A nanobody against a gammaproteobacterial YqcC family protein

This site on a YqcC family protein from Gammaproteobacteria poses a problem of mixed chemistry. A loop and a neighbouring helical surface present nonpolar side chains alongside acidic ones, so a binder has to cover the greasy patches while leaving the charges either solvated or paired.

Target sequence: MTSTTPDRLYIAIAAELLDIRAEMSALQLWQSEAPCEEALASHAPFCVDTLEFTQWVQFVFLVRMHKVIEQRQPLPQSCDIAPMAEEYFKQHGGAGNALINSLRRVDDLISGRADAALKRAPLSS

Starting nanobody (VHH): QVQLQESGGGLVQPGGSLRLSCAASGSISSFYNMGWYRQPPGKQREWVATIFIGGMTFYADSVKGRFAISRDNAKNTVYLQMNDLKPEDTAVYYCNALRRGRRSWGQGTQVTVSS

Here is the predicted structure of the unmutated complex.
């Protein structure tokens, strides 16, 4: 199975995923116990009805992205997680800034905004 | 520790409106996600809408454009404005608050849409 995504992009995203885990651990947001299967099976965006944002990151997003990277599957066409992180941390002062920034870099990498001078500029029409 | 109490349910004709309220007995400023579920007769409970502490909102496809969720943190209350109601909106509506994997539920309020 071939992918058109360059290896350097998978490597860059993988590095950010490791940083996200480390930053969540430092904030004591990394859980040893997974949510139940019913909570993980939510059809709502970000599982907003069953999971806190950080549980969705740990048990849904990171799990899915590690698989995508390991198997060289096509990346999603867009990713917009950082606004959710900003919302989650509004009441925590600046404590979440490192995590928010790592998620923003992942959003940019997946959405083609890394090296933003490039041709994936706003063709949203 | 937080107790949730719904109100505002009732009988309404198709096309009508209702506003549900969910009053909390403690501060809701510590709950990141609050929302509404509903359970139609003979069906499983289903998600309707969620609102975050900062005001970001999400809706199930079946209610987008007809329902509006809002919150008033000073009054410790979450609202669900339901417009253009249809018979399939008939259900018991439950307020829900989720914090760090722990759910708090209200007792539910009946909404019946019938001619």
């Amino acid at each position: 199975m071939t992918s058109t995504t360059p290896d350097r992009l998978y490597i860059a995203i993988a590095a950010e995923l490791l940083d996200i885990r480390a930053e969540m651990s430092a904030l004591q947001l990394w859980q040893s116990e997974a949510p139940c299967e019913e909570a993980l099976a939510s059809h709502a965006p970000f599982c907003v009805d069953t999971l806190e944002f950080t549980q969705w990151v740990q048990f849904v997003f990171l799990v899915r992205m590690h698989k995508v990277i390991e198997q060289r599957q096509p990346l999603p066409q867009s990713c917009d997680i950082a606004p959710m992180a900003e919302e989650y941390f509004k009441q925590h002062g600046g404590a979440g800034n490192a995590l928010i920034n790592s998620l923003r870099r992942v959003d940019d990498l997946i959405s083609g905004r890394a090296d933003a001078a490039l041709k994936r500029a706003p063709l949203s029409s | 520790q937080v107790q949730l109490q719904e109100s505002g349910g009732g009988l309404v004709q198709p096309g009508g409106s209702l506003r549900l309220s969910c009053a909390a007995s403690g501060s809701i400023s510590s709950f990141y996600n609050m929302g509404w579920y509903r359970q139609p007769p003979g069906k499983q409970r289903e998600w309707v809408a969620t609102i975050f502490i900062g005001g970001m909102t999400f809706y199930a496809d079946s209610v987008k454009g007809r329902f509006a969720i809002s919150r008033d943190n000073a009054k410790n209350t979450v609202y669900l404005q339901m417009n253009d109601l249809k018979p399939e909106d008939t259900a018991v509506y439950y307020c829900n608050a989720l914090r760090r994997g722990r759910r708090s539920w209200g007792q539910g309020t009946q909404v019946t849409v019938s001619s």

All structures and outcomes here are computed predictions, and no affinity has been measured. Residues are numbered sequentially along each chain, not by an antibody scheme. Mutations are always in the binder, and each design is made from and compared with the incumbent, the best design so far.

Design 1 combines S29T, M56K and L98Y. Met56 in CDR2 rests on target Pro83, Met84 and Glu87, Leu98 in CDR3 grazes target Thr50, Leu51 and Glu52, and Ser29 in CDR1 has no stable contact. The result is a large predicted loss, with no reliable binding pose. Lysine may suit the patch around target Met84 poorly, but the mutations cannot be judged separately.

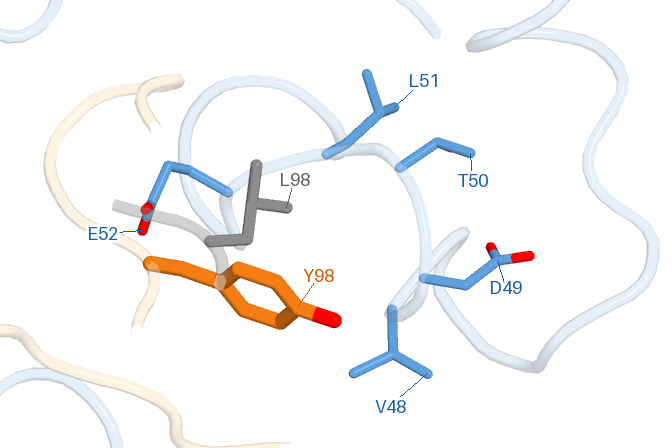
L98Y beside target residues Val48 to Glu52, with the old side chain gray, the new one orange and the target's residues blue. Each close-up shows one of several predicted models, with close polar atoms joined by dashes; the text follows the consensus of the predictions, so the two can differ.

Design 2 makes G54V in CDR2, where the glycine backbone hydrogen-bonds to target Glu87. The calculation strongly disfavors it and cannot place the binder with confidence. A branched side chain may crowd the target helix or distort a turn that needs glycine.

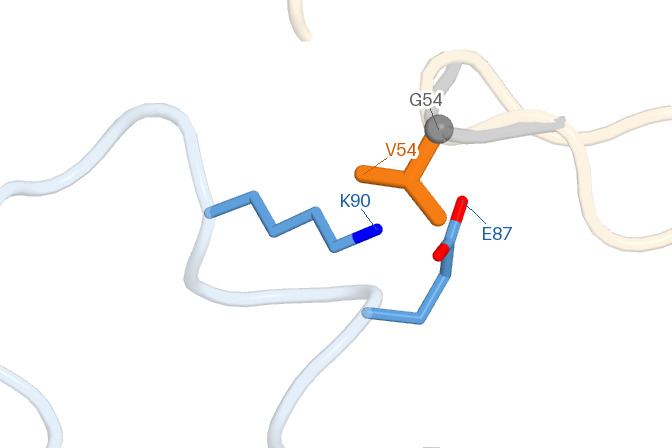
G54V, laid onto the incumbent's pose, near target Glu87 and Lys90.

Design 3 joins Y32H, G54Y and F58E. Tyr32 in CDR1 lies against target Glu52, Tyr88 and Gln91, Gly54 bonds to target Glu87, and Phe58 in CDR2 covers target Pro45, Phe46, Val48 and Met84. The set is predicted to destabilize the complex severely, and no dependable pose emerges. A carboxylate on that nonpolar patch is one plausible cause among several.

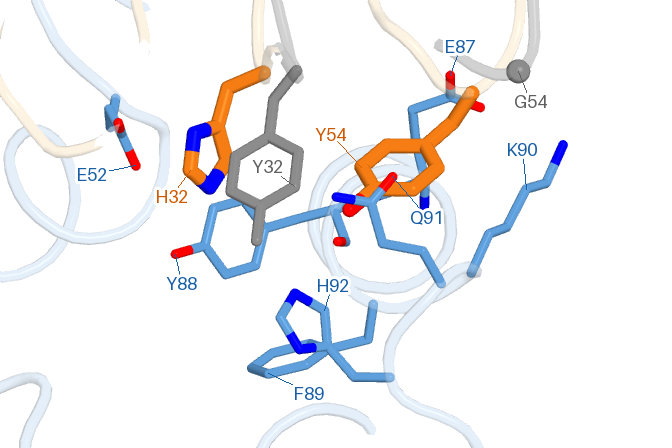
Y32H and G54Y, laid onto the incumbent's pose, near target Glu52, Glu87, Tyr88 and Gln91.

Design 4, G54H, puts an imidazole on the residue whose backbone meets target Glu87. It is predicted to bind more weakly, and its placement is uncertain. As with valine, the likely trouble is lack of room or backbone strain.

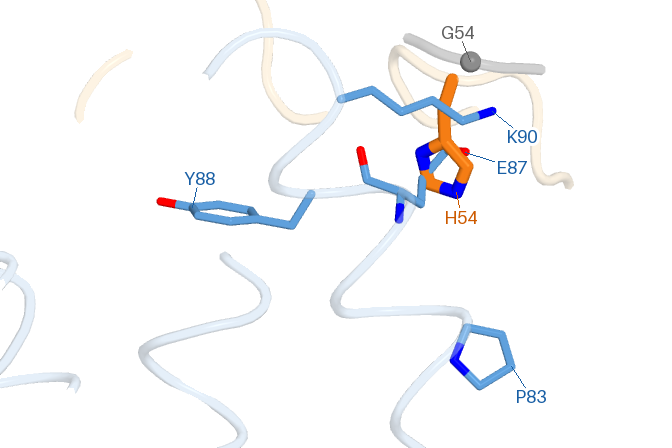
G54H, laid onto the incumbent's pose, near target Pro83, Glu87, Tyr88 and Lys90.

Design 5 carries S29R, G54E and R99D. Of the original residues, only Gly54 has a steady partner, target Glu87. This is a predicted loss, without a trustworthy pose. Repulsion between the glutamates could add to the cost of replacing glycine, though the other mutations may contribute.

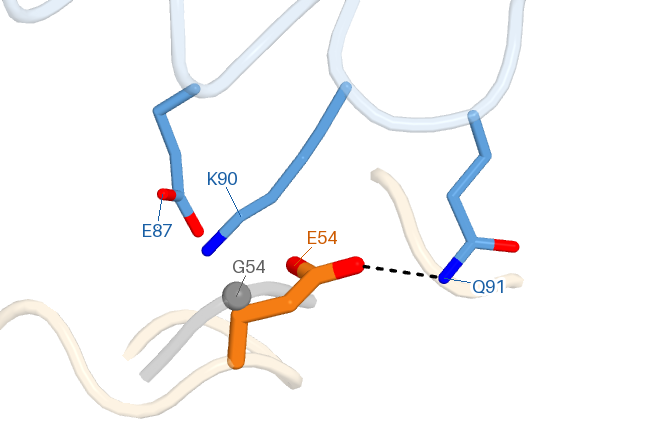
G54E near target Glu87, Lys90 and Gln91.

Design 6 makes T50H in CDR2, where the binder's threonine sits against target Val48. The mutation is predicted to impair binding. No clear pose results, but the ring is plausibly too large for the space beside the valine.

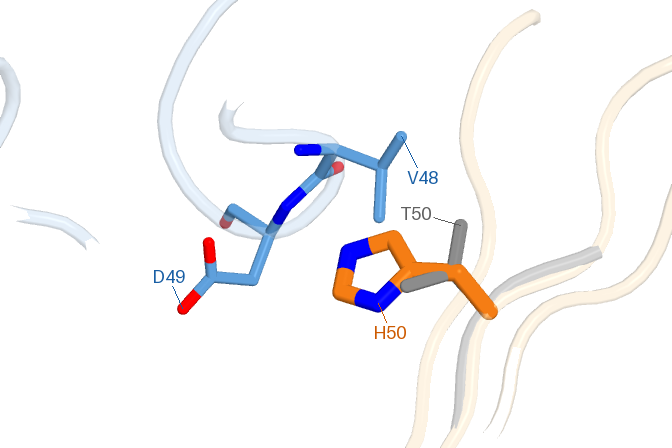
T50H, laid onto the incumbent's pose, near target Val48 and Asp49.

Design 7, N33Q, lengthens a CDR1 amide that hydrogen-bonds to the backbone of target Val48. It brings a large predicted gain and becomes the incumbent. Gln33 keeps the bond, while binder Leu98 now presses on target Glu52 and the backbone of binder Gly101 hydrogen-bonds to that same residue. The extra methylene may let the binder settle with CDR3 closer to the target loop.

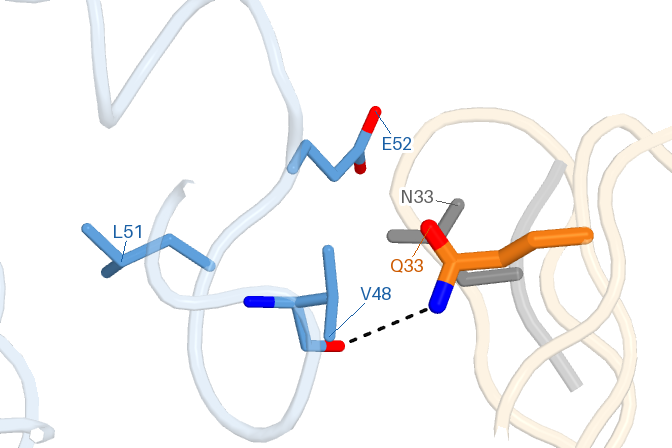
N33Q beside target Val48, Leu51 and Glu52.

Design 8, Y32F, removes the hydroxyl from a ring that now contacts target Glu87 and Tyr88. Predicted binding is much weaker, and the pose becomes unreliable. The hydroxyl seems to matter, although no hydrogen bond is identified to explain why.

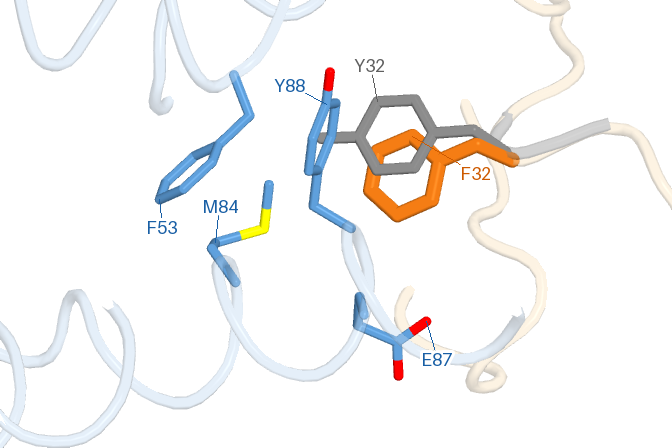
Y32F, laid onto the incumbent's pose, near target Phe53, Met84, Glu87 and Tyr88.

Design 9 combines Y32F, Q33H and I53V. Tyr32 touches target Glu87 and Tyr88, Gln33 bonds to the target's Val48 backbone, and Ile53 in CDR2 leans on target Lys90 and Gln91. The calculation heavily disfavors the combination and finds no convincing pose. Y32F could suffice to explain this, so little is learned about its companions.

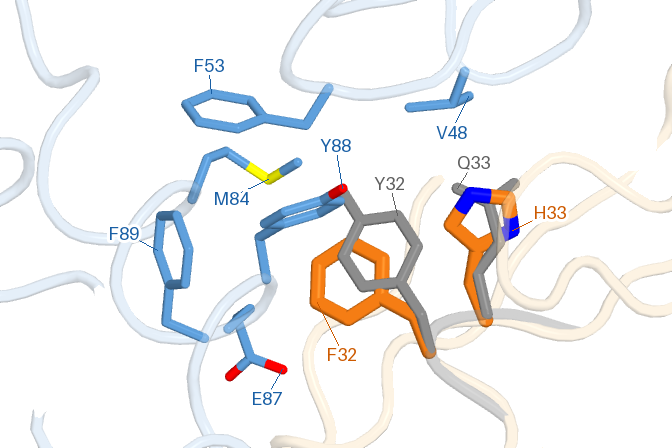
Y32F and Q33H, laid onto the incumbent's pose, near target Val48, Met84, Glu87 and Tyr88.

Design 10 introduces F58M, L98H and R100N. Phe58 covers target Pro45, Phe46, Val48 and Met84, Leu98 touches target Glu52, and Arg100 in CDR3 both lies against target Tyr88 and hydrogen-bonds to it. Together they are predicted to improve binding, and all three are carried forward.

Met58 retains the nonpolar patch except for target Val48, His98 hydrogen-bonds to target Glu52, and Asn100 has no lasting contact. Binder Tyr32 regains target Gln91. Meanwhile binder Gln33 and Tyr37 lose their bonds to the target backbone at Val48 and Asp49, and binder Thr50 leaves target Val48. Giving the glutamate a polar partner may outweigh these losses, but no mutation is tested alone.

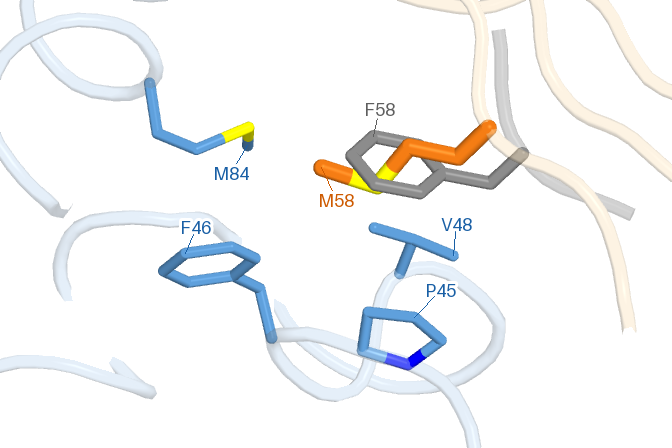
F58M against target Pro45, Phe46, Val48 and Met84.

Design 11 makes G54I, at the glycine still bonded through its backbone to target Glu87. A large predicted loss follows, with no well-defined pose. This fits the inference that the position has little tolerance for a side chain.

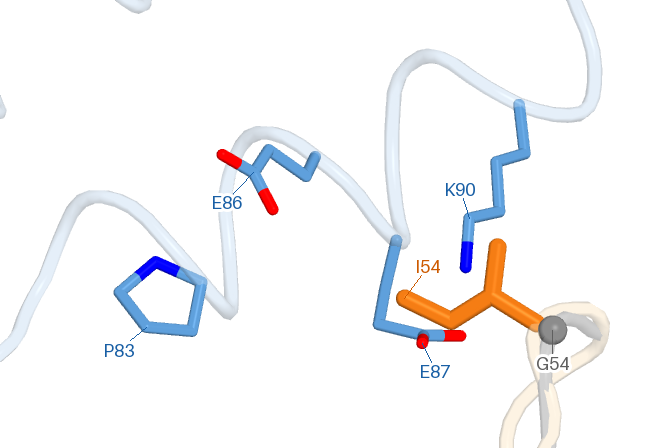
G54I, laid onto the incumbent's pose, near target Pro83, Glu86, Glu87 and Lys90.

Design 12, F31I, changes a CDR1 residue with no persistent target contact. It is predicted to stabilize the complex and becomes the incumbent. Ile31 has no steady partner either, so the contacts do not explain the gain. An indirect effect on neighbouring Tyr32 is possible.

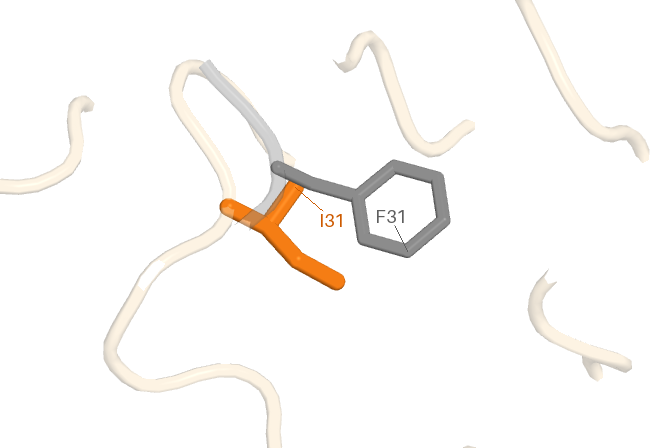
F31I, with no target residue close enough to be drawn.

Design 13, Y32A, removes the ring lying against target Glu87, Tyr88 and Gln91. It is predicted to bind far more weakly. Ala32 makes no steady contact, and hydrogen bonds disappear between binder His98 and target Glu52 and between binder Arg103 and the target's Val48 backbone. Binder Thr50 and Met58 pick up target Val48 without compensating. The tyrosine may therefore help seat CDR3 as well.

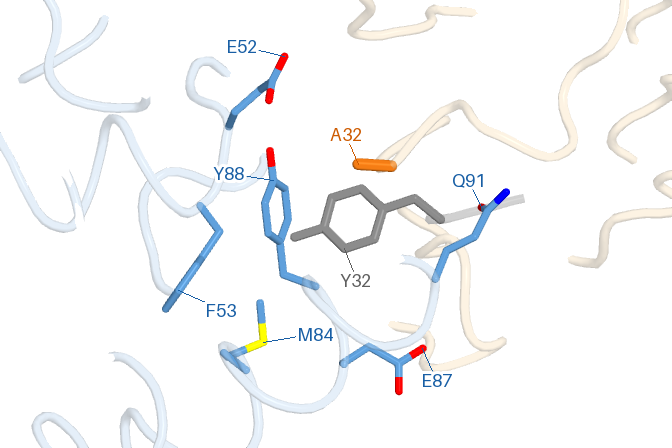
Y32A near target Glu52, Glu87, Tyr88 and Gln91.

Design 14, Y32N, offers target Glu87, Tyr88 and Gln91 a small amide in place of the same ring. The calculation strongly disfavors it. Asn32 finds no stable partner and binder Ile53 loses target Lys90, although Met58 gains target Val48. Polarity without the ring's reach appears insufficient.

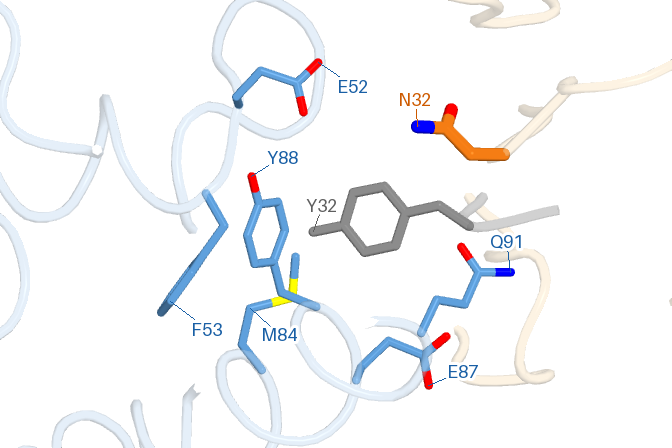
Y32N near target Met84, Glu87, Tyr88 and Gln91.

Design 15 makes I53R, where the isoleucine meets target Lys90 and Gln91. It is predicted to impair binding greatly. Arg53 keeps only target Gln91, which binder Tyr32 loses, while Gln33 recovers its bond to the target's Val48 backbone. A positive charge is probably unwelcome beside the lysine, whose aliphatic stem suits isoleucine.

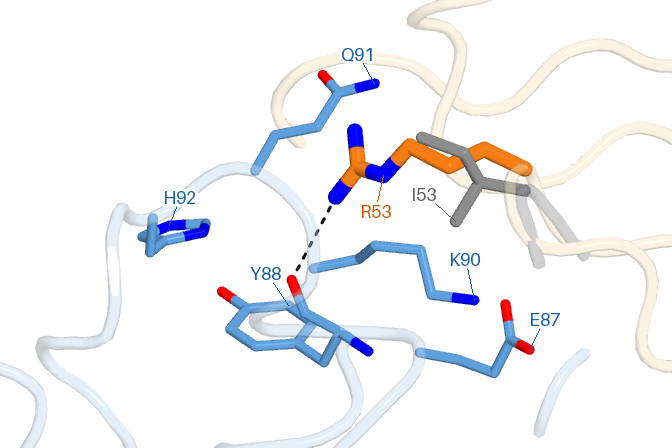
I53R near target Glu87, Lys90 and Gln91.

Design 16, Y32W, enlarges the ring that contacts target Glu87, Tyr88 and Gln91. The outcome is a predicted loss. Trp32 keeps those partners and adds target Met84, but binder Phe52 loses target Glu87. The indole seems to replace part of tyrosine's packing while disturbing the fit nearby.

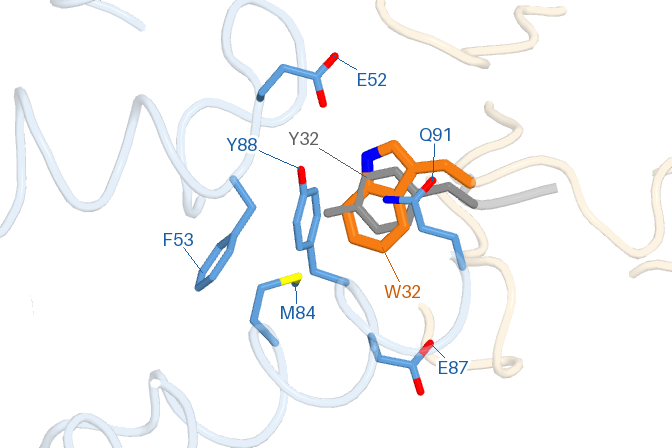
Y32W among target Met84, Glu87, Tyr88 and Gln91.

Design 17, F52L, replaces a CDR2 ring that spans target Val48 in the loop and Met84 and Glu87 in the helix. It is predicted to destabilize the complex sharply. Leu52 reaches the same residues, yet binder Tyr32, Ile53 and Arg103 lose target Gln91, Lys90 and Val48 respectively. Binder Gln33 and Thr50 gain contact with target Val48, and Tyr37 bonds to target Asp49. The flat ring may hold the binder at an angle that leucine cannot maintain.

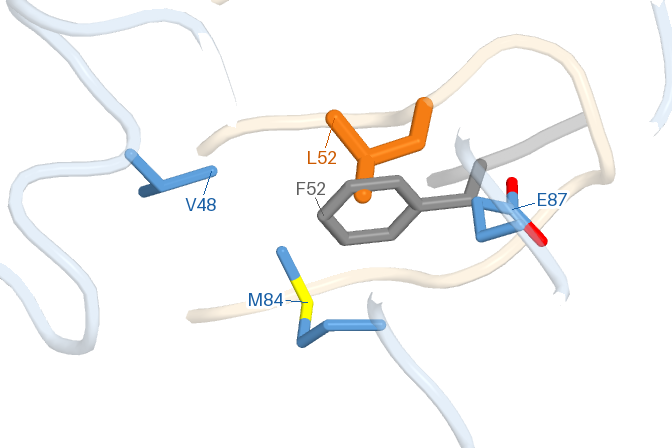
F52L against target Val48, Met84 and Glu87.

Design 18 applies Y32F to the present incumbent, whose tyrosine touches target Glu87, Tyr88 and Gln91. The predicted loss is again large. Phe32 trades target Gln91 for Met84, binder Met58 loses that methionine, and Gln33 regains its bond to the target's Val48 backbone. Without the hydroxyl, the ring may drift toward less polar surroundings.

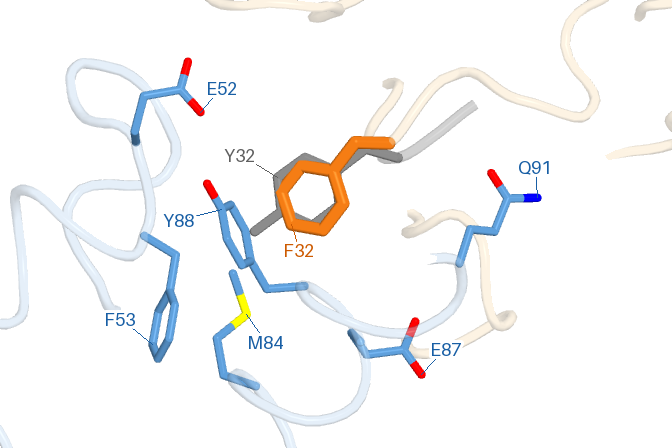
Y32F among target Met84, Glu87, Tyr88 and Gln91.

The best overall is design 12, carrying F31I, N33Q, F58M, L98H and R100N. It is predicted to bind much more tightly than the starting nanobody, through a confidently modelled interface.

Its sequence: QVQLQESGGGLVQPGGSLRLSCAASGSISSIYQMGWYRQPPGKQREWVATIFIGGMTMYADSVKGRFAISRDNAKNTVYLQMNDLKPEDTAVYYCNAHRNGRRSWGQGTQVTVSS

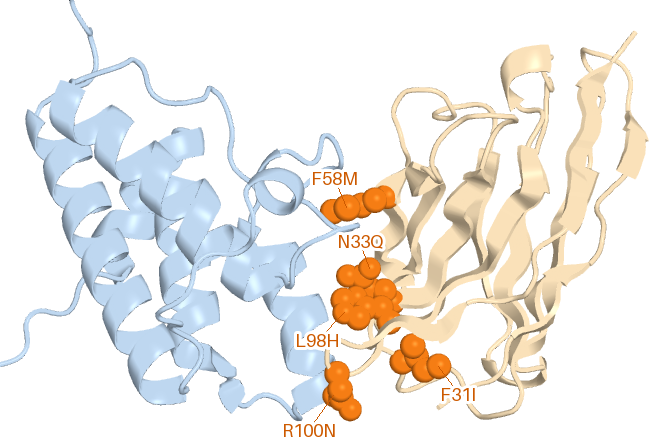
The whole final complex, with the target pale blue, the binder pale orange and side chains that differ from the start as orange spheres.

Against the target helix, the predictions favor binder Tyr32, with both its ring and hydroxyl, an aromatic Phe52, a nonpolar Ile53, and Gly54, whose backbone bonds to target Glu87. Binder Met56 and Met58 cover target Met84, with Met58 extending to target Pro45 and Phe46. Along the target loop, framework Trp47 and Tyr37 supply aromatic packing, while binder His98 and Arg103 hydrogen-bond to target Glu52 and the Val48 backbone. Binder Gln33 and Ile31 are also favored, though neither has a steady contact in the final model.

The calculations argue against replacing binder Gly54, shrinking or enlarging Tyr32 or removing its hydroxyl, and placing histidine at 50, leucine at 52 or arginine at 53. They favor a binder that keeps its close fit to the helix while offering polar partners to the loop.